The target is an Sm domain-containing protein from the TACK group of archaea: MKITPIKLLGRAVNTKITVKLKSGDEYTGILEKCDVNMNLIIVDAEEVNNGTTIAKYGRIFIRGNNILYVKLDSTQVIWT

The starting minibinder is: QKEIEYNEYAIFFEKADDGKILVLVNFKKEDDEDGEFVVLVIDEDDDIDESLEAFKEVLSDEILKIVKEKLKEFIEELKEEQ

Folding the sequences together gives this model.
Amino acid sequence: MKITPIKLLGRAVNTKITVKLKSGDEYTGILEKCDVNMNLIIVDAEEVNNGTTIAKYGRIFIRGNNILYVKLDSTQVIWT
Amino acid sequence: QKEIEYNEYAIFFEKADDGKILVLVNFKKEDDEDGEFVVLVIDEDDDIDESLEAFKEVLSDEILKIVKEKLKEFIEELKEEQ
């Protein structure tokens, strides 16, 4: 019963996440889907800058190749 | 495989098929008893020091030092399994 980064992301579906891109852009939203290459579909997506929402996009697709890191909400994701 | 240090953090590594290394870091912040989960995406061919520099905004220098040491070990283990 080993946890891996991809398995944990799968458990985070339907939770709010934050995605930082290599470009410096940052998005928050509800994770709808994650595949094995870390491609993400985010709903209720908002672009944020310094913690402030600067745009709203609804449903977006983020390619794994563009991702720098993802922050998960530990209160909504069961670790074990 | 993975290494776990159970003081205030846990670190897990996974090699992805497309040349990425995924690093799950679970650590406890002062005001958050459940901690935070951060998944880092690192290209296995990139300079480790440069790659980790980008994560200073999300991880402390102490955690990044540990990630750096363990990442080097993980990459060496991957090469030995070929």

The site spans the target's N-terminal segment and short helix, a patch around Met38, the strand from Leu68 to Leu72, and a tail carrying Trp79. The binder's fourth strand pairs with that target strand through backbone hydrogen bonds, extending the sheet. Every structure and binding effect described here is a computed prediction, not a measurement.

Each candidate makes one or more changes to the template, the best design so far, and is compared with it. Changed residues always belong to the binder, and the residues they contact belong to the target.

## Positions 22 and 32

Leu22, on the third strand, packs against the target's Pro5, Ile6 and Met38, while Asp32, in a loop, has no steady contact. Do Leu22→Thr and Asp32→Tyr tend to improve or spoil binding?

They are predicted to spoil it badly, and no reliable bound structure emerges. A polar hydroxyl may suit this greasy patch poorly, but Tyr32 could also be responsible.

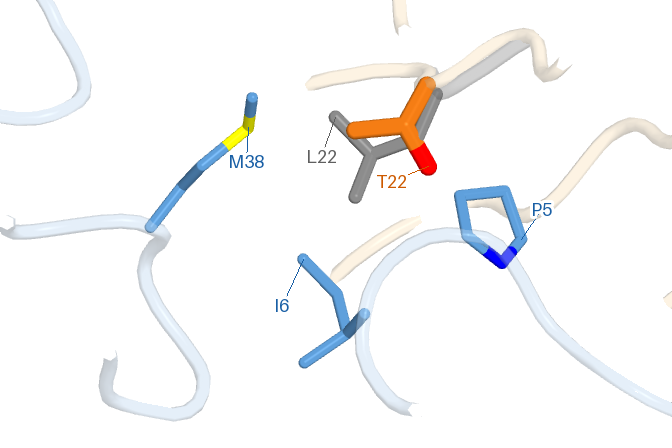
Leu22→Thr beside Pro5, Ile6 and Met38, with the old side chain gray, the new one orange and the target's residues blue. In every panel, a dashed line is a polar contact in that particular model; the text counts only contacts that most of the models share.

## Position 14

Glu14, on the second strand, lies against the target's Thr4, Pro5 and Ile6 and hydrogen-bonds to the Ile6 backbone. With Glu14→Tyr, is binding tightened or loosened?

Greatly loosened, by the look of the prediction, which cannot place the binder with confidence. A carboxylate suits the exposed backbone amides at the start of a helix, and a bulky ring probably cannot take over that role.

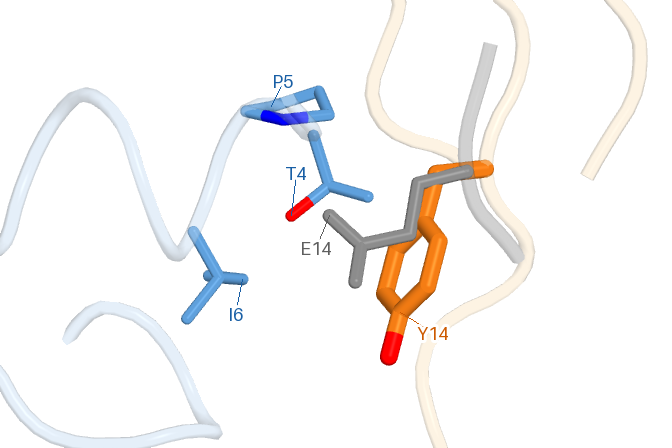
Glu14→Tyr beside the target's Thr4, Pro5 and Ile6.

## Positions 24 and 58

Leu24, on the third strand, touches the target's Pro5, Leu8 and Trp79. The loop residue Val58 rests on Tyr69 and Lys71. How would Leu24→Phe with Val58→Glu change the interaction?

It would weaken considerably, according to the model. Glu58 adds a hydrogen bond to Tyr69 and a salt bridge to Lys71, but the binder's Glu57 loses its links to the target's Lys20 and Tyr69. Phe24 keeps Pro5 and Leu8 but loses Trp79. Either the larger ring or the adjacent acids could be the trouble.

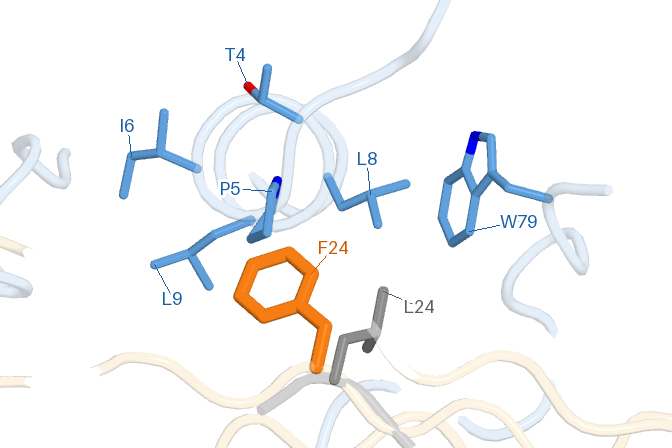
Leu24→Phe among target residues including Pro5, Leu8 and Trp79.

## Position 20

The binder's Lys20, on the third strand, touches and hydrogen-bonds to the target's Asn65. Does Lys20→Arg affect binding?

It doesn't appear to in the prediction. Arg20 instead bonds to the backbones of Asn37 and Gly64 and packs on Gly64, apparently an even trade. The template keeps lysine.

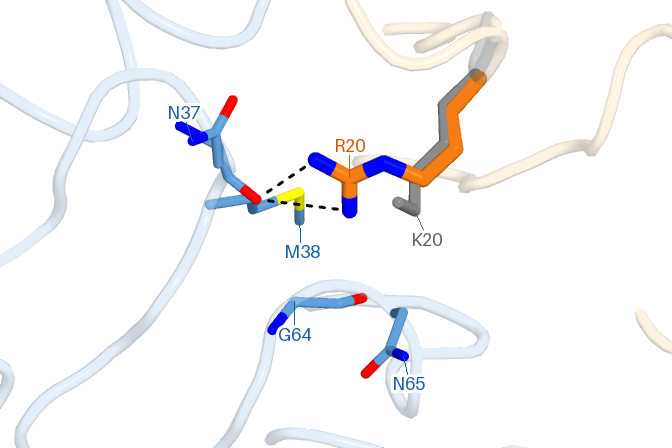
Lys20→Arg near the target's Asn37, Met38, Gly64 and Asn65.

## Positions 12, 24 and 40

Phe12, on the second strand, contacts the target's Ile3 and Trp79, and Leu24 contacts Pro5, Leu8 and Trp79. Leu40, on the pairing strand, only grazes Leu68 and Tyr69. Do Phe12→Tyr, Leu24→Phe and Leu40→Phe hurt or help?

They hurt predicted binding severely, leaving no dependable complex. All three add bulk, so crowding is plausible. Phe24 recurs from an earlier setback but is never tested alone.

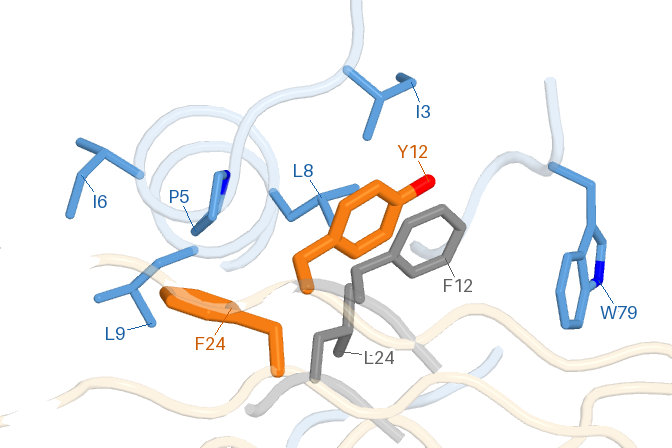
Leu24→Phe and Phe12→Tyr near target residues including Ile3, Pro5, Leu8 and Trp79.

## Positions 1 and 40

Gln1, at the binder's tip, has no lasting contact, and Leu40 just brushes the target's Leu68 and Tyr69. Imagine a version with Gln1→Lys and Leu40→Val: how would its affinity compare?

Its predicted affinity is far lower, and its placement is uncertain. The contacts do not explain this, though Leu40 might support the binder's own fold.

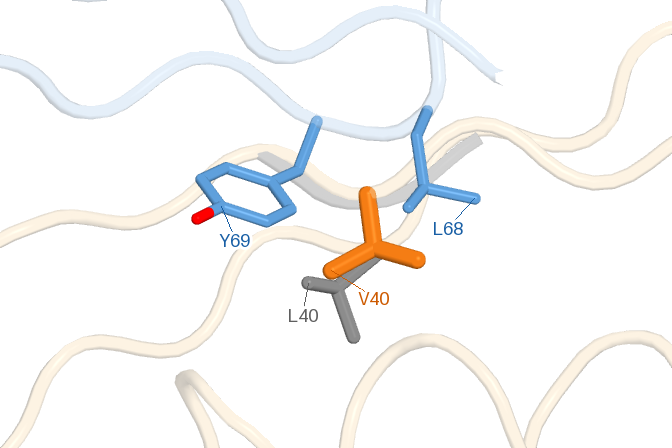
Leu40→Val near the target's Leu68 and Tyr69.

## Position 55

Phe55, on the binder's helix, packs against the target's Leu68 and Tyr69. Does Phe55→Tyr tend to improve or spoil binding?

It is predicted to do neither, so the template stays. Tyr55 keeps the packing and hydrogen-bonds to the Leu68 backbone, which may only repay the cost of taking its hydroxyl out of water.

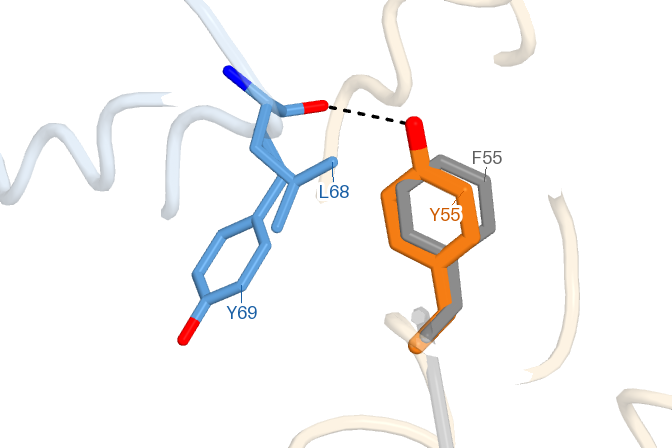
Phe55→Tyr against the target's Leu68 and Tyr69.

## Positions 14 and 36

Glu14 sits against the target's Thr4, Pro5 and Ile6, bonding to the Ile6 backbone. Glu36, on the pairing strand, hardly reaches Ser74. With Glu14→Met and Glu36→Arg, is binding tightened or loosened?

Sharply loosened in the model, with no trustworthy bound arrangement. Methionine, like tyrosine, lacks the carboxylate that caps the target's helix, although Arg36 may contribute too.

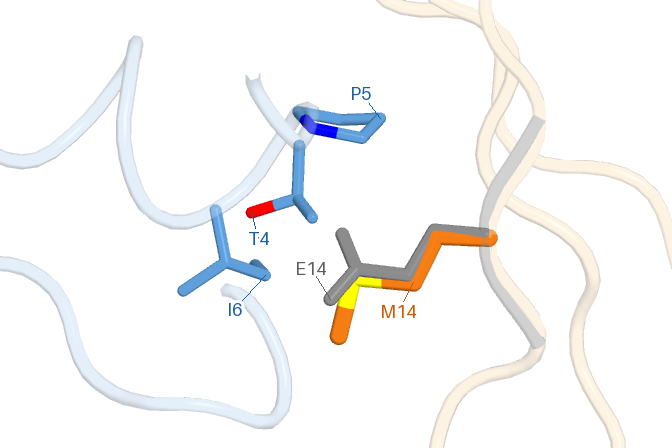
Glu14→Met beside the target's Thr4, Pro5 and Ile6.

## Positions 22 and 36

Leu22 meets the target's Pro5, Ile6 and Met38, while Glu36 skims Ser74. How would Leu22→Val with Glu36→Arg change the interaction?

It would weaken, the model suggests. Both new residues keep their predecessors' partners. Elsewhere, the binder's Asp18 and Lys20 reach Asn37, while its Val38 loses Lys71. These shifts do not single out a cause. Since a complex still forms with Arg36, Met14 looks the likelier source of the previous collapse.

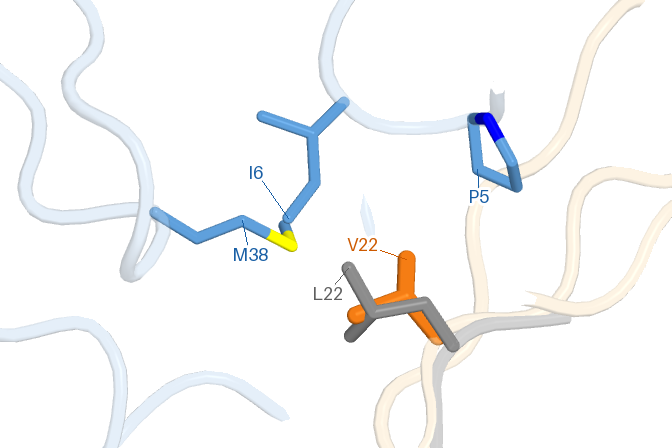
Leu22→Val beside the target's Pro5, Ile6 and Met38.

## Positions 10 and 57

Ala10, on the second strand, scarcely touches the target's Trp79. The loop residue Glu57 forms a salt bridge with the target's Lys20, and both packs on and hydrogen-bonds to Tyr69. Do Ala10→Arg and Glu57→Asp affect binding?

They seem to: predicted binding improves, and this candidate becomes the template. Arg10 lies against Trp79, while Asp57 keeps the polar links but not the packing. The binder's Glu3 gains a salt bridge to Lys2 and Phe12 reaches Pro5, though Val39 loses Met38. Covering the tryptophan may help, but neither change is tested alone.

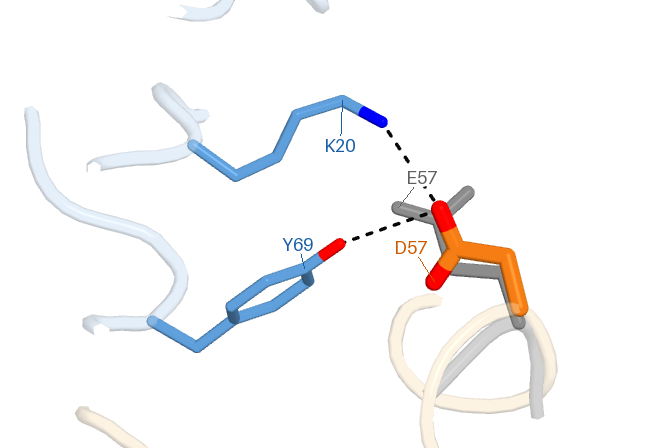
Glu57→Asp near the target's Lys20 and Tyr69.

## Positions 12 and 55

Phe12 now packs on the target's Pro5 and Trp79, and Phe55 on Leu68 and Tyr69. Do Phe12→Asp and Phe55→Tyr hurt or help?

Neither, by the prediction, and they are not kept. Asp12 forms a salt bridge with Lys2 in place of the binder's Glu3, and Tyr55 again bonds to the Leu68 backbone. Arg10 and Leu24 also lose Trp79, so new polar contacts may be offsetting lost packing.

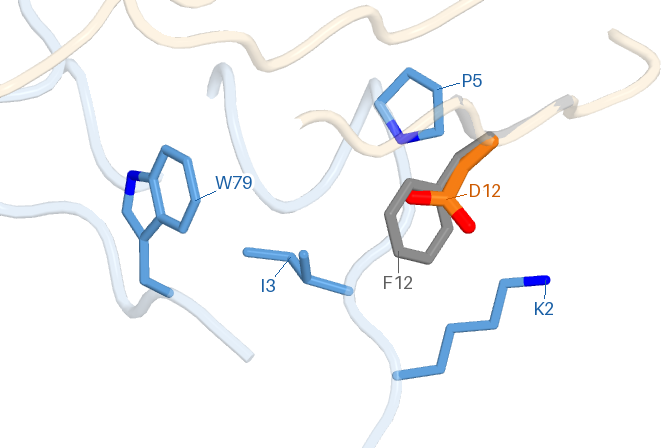
Phe12→Asp near the target's Lys2, Ile3, Pro5 and Trp79.

## Positions 26, 54 and 55

Asn26, on the third strand, touches the target's Trp79. On the helix, Ala54 touches Leu68, and Phe55 touches Leu68 and Tyr69. Imagine a version with Asn26→Ile, Ala54→Lys and Phe55→Tyr: how would its affinity compare?

Its predicted affinity is higher, and all three changes enter the template. Each residue keeps its partners, and Tyr55 adds its bond to the Leu68 backbone. The binder's Phe12 regains Ile3, while Glu3 loses Lys2. Isoleucine offers the tryptophan a greasier surface, and lysine's long stem can cover Leu68. Tyr55 alone was neutral earlier, which hints at these two without separating them.

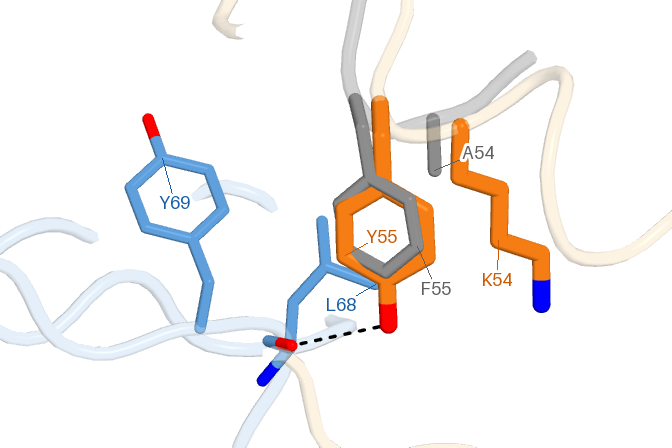
Phe55→Tyr and Ala54→Lys beside the target's Leu68 and Tyr69.

## Position 35

Gly35, in the loop before the pairing strand, hydrogen-bonds through its backbone to the target's Ser74. Does Gly35→Leu tend to improve or spoil binding?

It tends to improve predicted binding and is carried forward. Leu35 keeps that bond and adds no contact, so the reason is unclear. Replacing a flexible glycine may steady the loop.

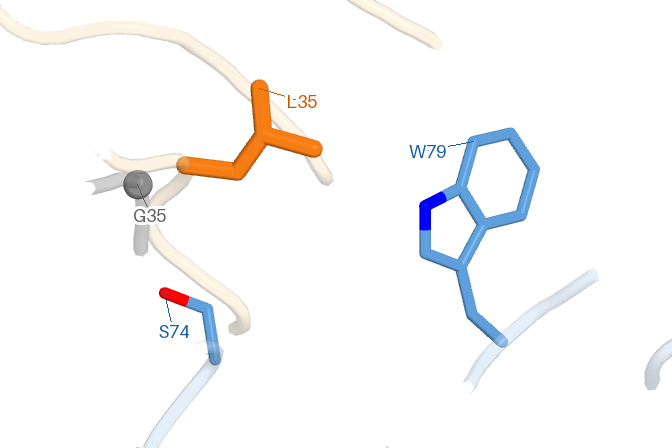
Gly35→Leu near the target's Ser74 and Trp79.

## Position 22

Leu22 still packs against the target's Pro5, Ile6 and Met38. With Leu22→Ala, is binding tightened or loosened?

Tightened, by the look of the model, and Ala22 joins the template. It keeps Pro5 and Met38 but lets go of Ile6. The binder's Glu14 gains a hydrogen bond to Thr4, and Asp17 and Asp18 engage Asn37, though Val39 loses Met38. A small side chain may let the surfaces settle closer. Threonine and valine, also smaller than leucine, branch next to the backbone and came with other changes, which may explain their different results.

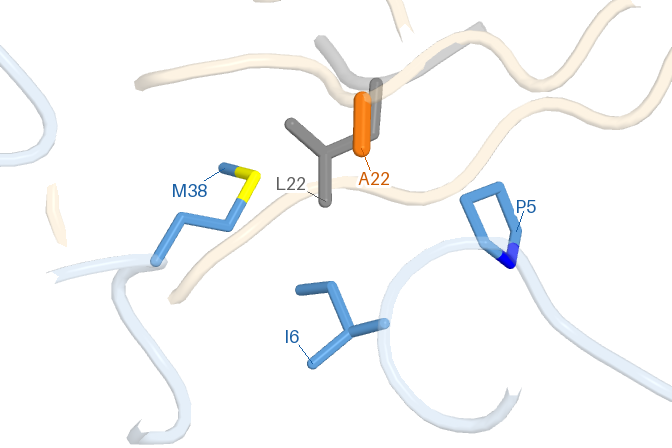
Leu22→Ala beside the target's Pro5, Ile6 and Met38.

## Positions 26 and 37

Ile26 rests on the target's Trp79. Phe37, on the pairing strand, shares a backbone hydrogen bond with Leu72 and packs on Leu72, Ser74, Val77 and Trp79. How would Ile26→Met with Phe37→Trp change the interaction?

It is expected to weaken. Met26 still touches Trp79, and Trp37 keeps the backbone bond but trades packing on Leu72 for Leu8. The larger ring may fit less well, or flexible methionine may give poorer support.

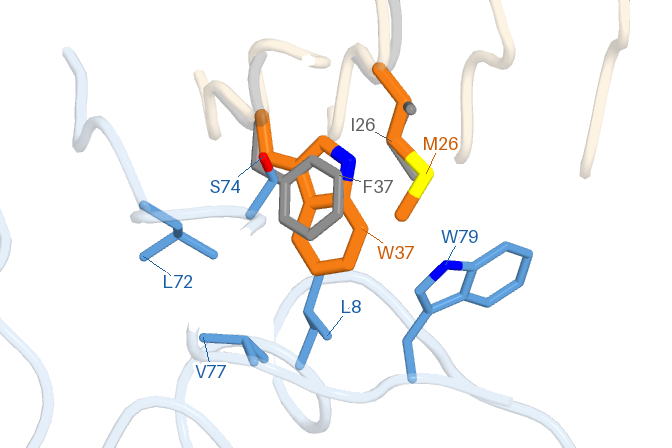
Phe37→Trp and Ile26→Met among the target's Leu8, Leu72, Ser74, Val77 and Trp79.

## Position 10

Arg10 lies against the target's Trp79. Does Arg10→Ile affect binding?

Not appreciably in the prediction, so arginine stays. Ile10 also packs on Trp79, while the binder's Asp17 loses its bond to Asn37. Covering the ring seems to matter more here than carrying a charge.

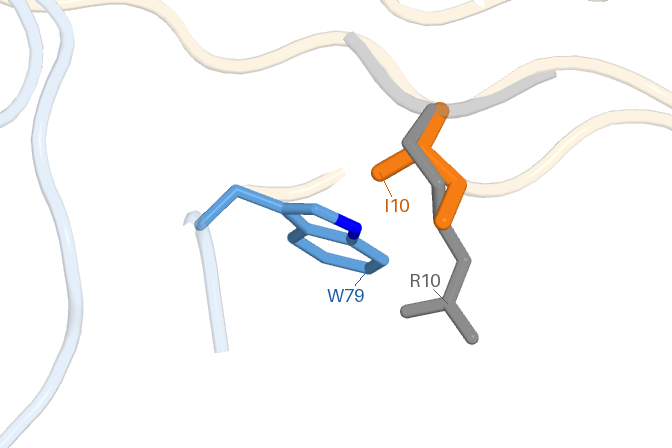
Arg10→Ile against the target's Trp79.

## Position 39

Val39, on the pairing strand, touches the target's Leu9 and shares a backbone hydrogen bond with Val70. Does Val39→Ile hurt or help?

Neither, as modelled, and valine stays. Ile39 keeps those contacts and reaches Pro5, but the binder's Asp17, Asp18 and Lys20 lose contacts with Asn37, perhaps cancelling the gain.

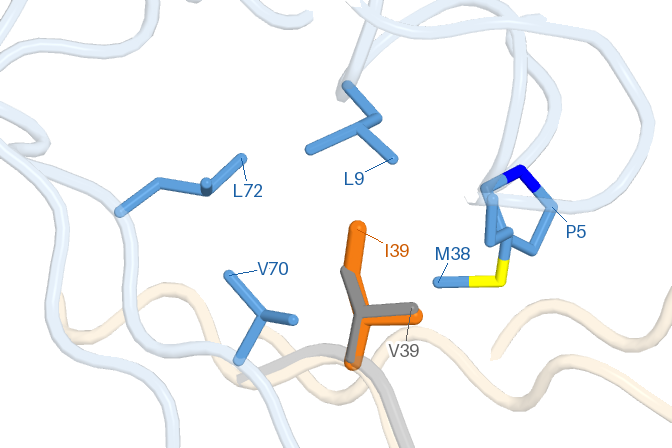
Val39→Ile among target residues including Pro5, Leu9 and Val70.

## What the target wants

The best design carries Ala10→Arg, Leu22→Ala, Asn26→Ile, Gly35→Leu, Ala54→Lys, Phe55→Tyr and Glu57→Asp. It is predicted to bind far better than the starting design, with a confidently modelled interface.

Its sequence is: QKEIEYNEYRIFFEKADDGKIAVLVIFKKEDDEDLEFVVLVIDEDDDIDESLEKYKDVLSDEILKIVKEKLKEFIEELKEEQ

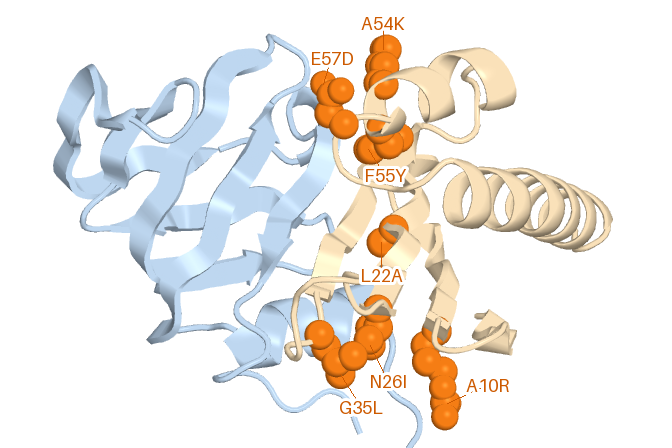
The final complex, with the target pale blue, the binder pale orange and the side chains that differ from the start as orange spheres.

The predictions favor a paired strand with hydrophobic side chains: the binder's Phe37, Val39 and Val41 bond to the backbones of the target's Leu72, Val70 and Leu68. They also favor glutamate at binder position 14, capping the target's helix at Ile6, with small Ala22 and medium-sized Leu24 against Pro5.

The target's Trp79 is covered by the binder's Arg10, Phe12, Ile26 and Phe37. Isoleucine serves equally at position 10, and position 12 tolerates an acid that reaches the target's Lys2, at least alongside Tyr55. Phenylalanine or tyrosine at position 55 suits the target's Leu68 and Tyr69, and lysine or arginine at position 20 suits the polar edge near Gly64. Leucine is favored over glycine at position 35.

The predictions most clearly discourage trading Glu14 for a bulky or greasy residue. They also caution against larger rings at positions 24 and 37, threonine or valine at 22, arginine at 36 and replacing Leu40, although each of these appears only alongside other changes.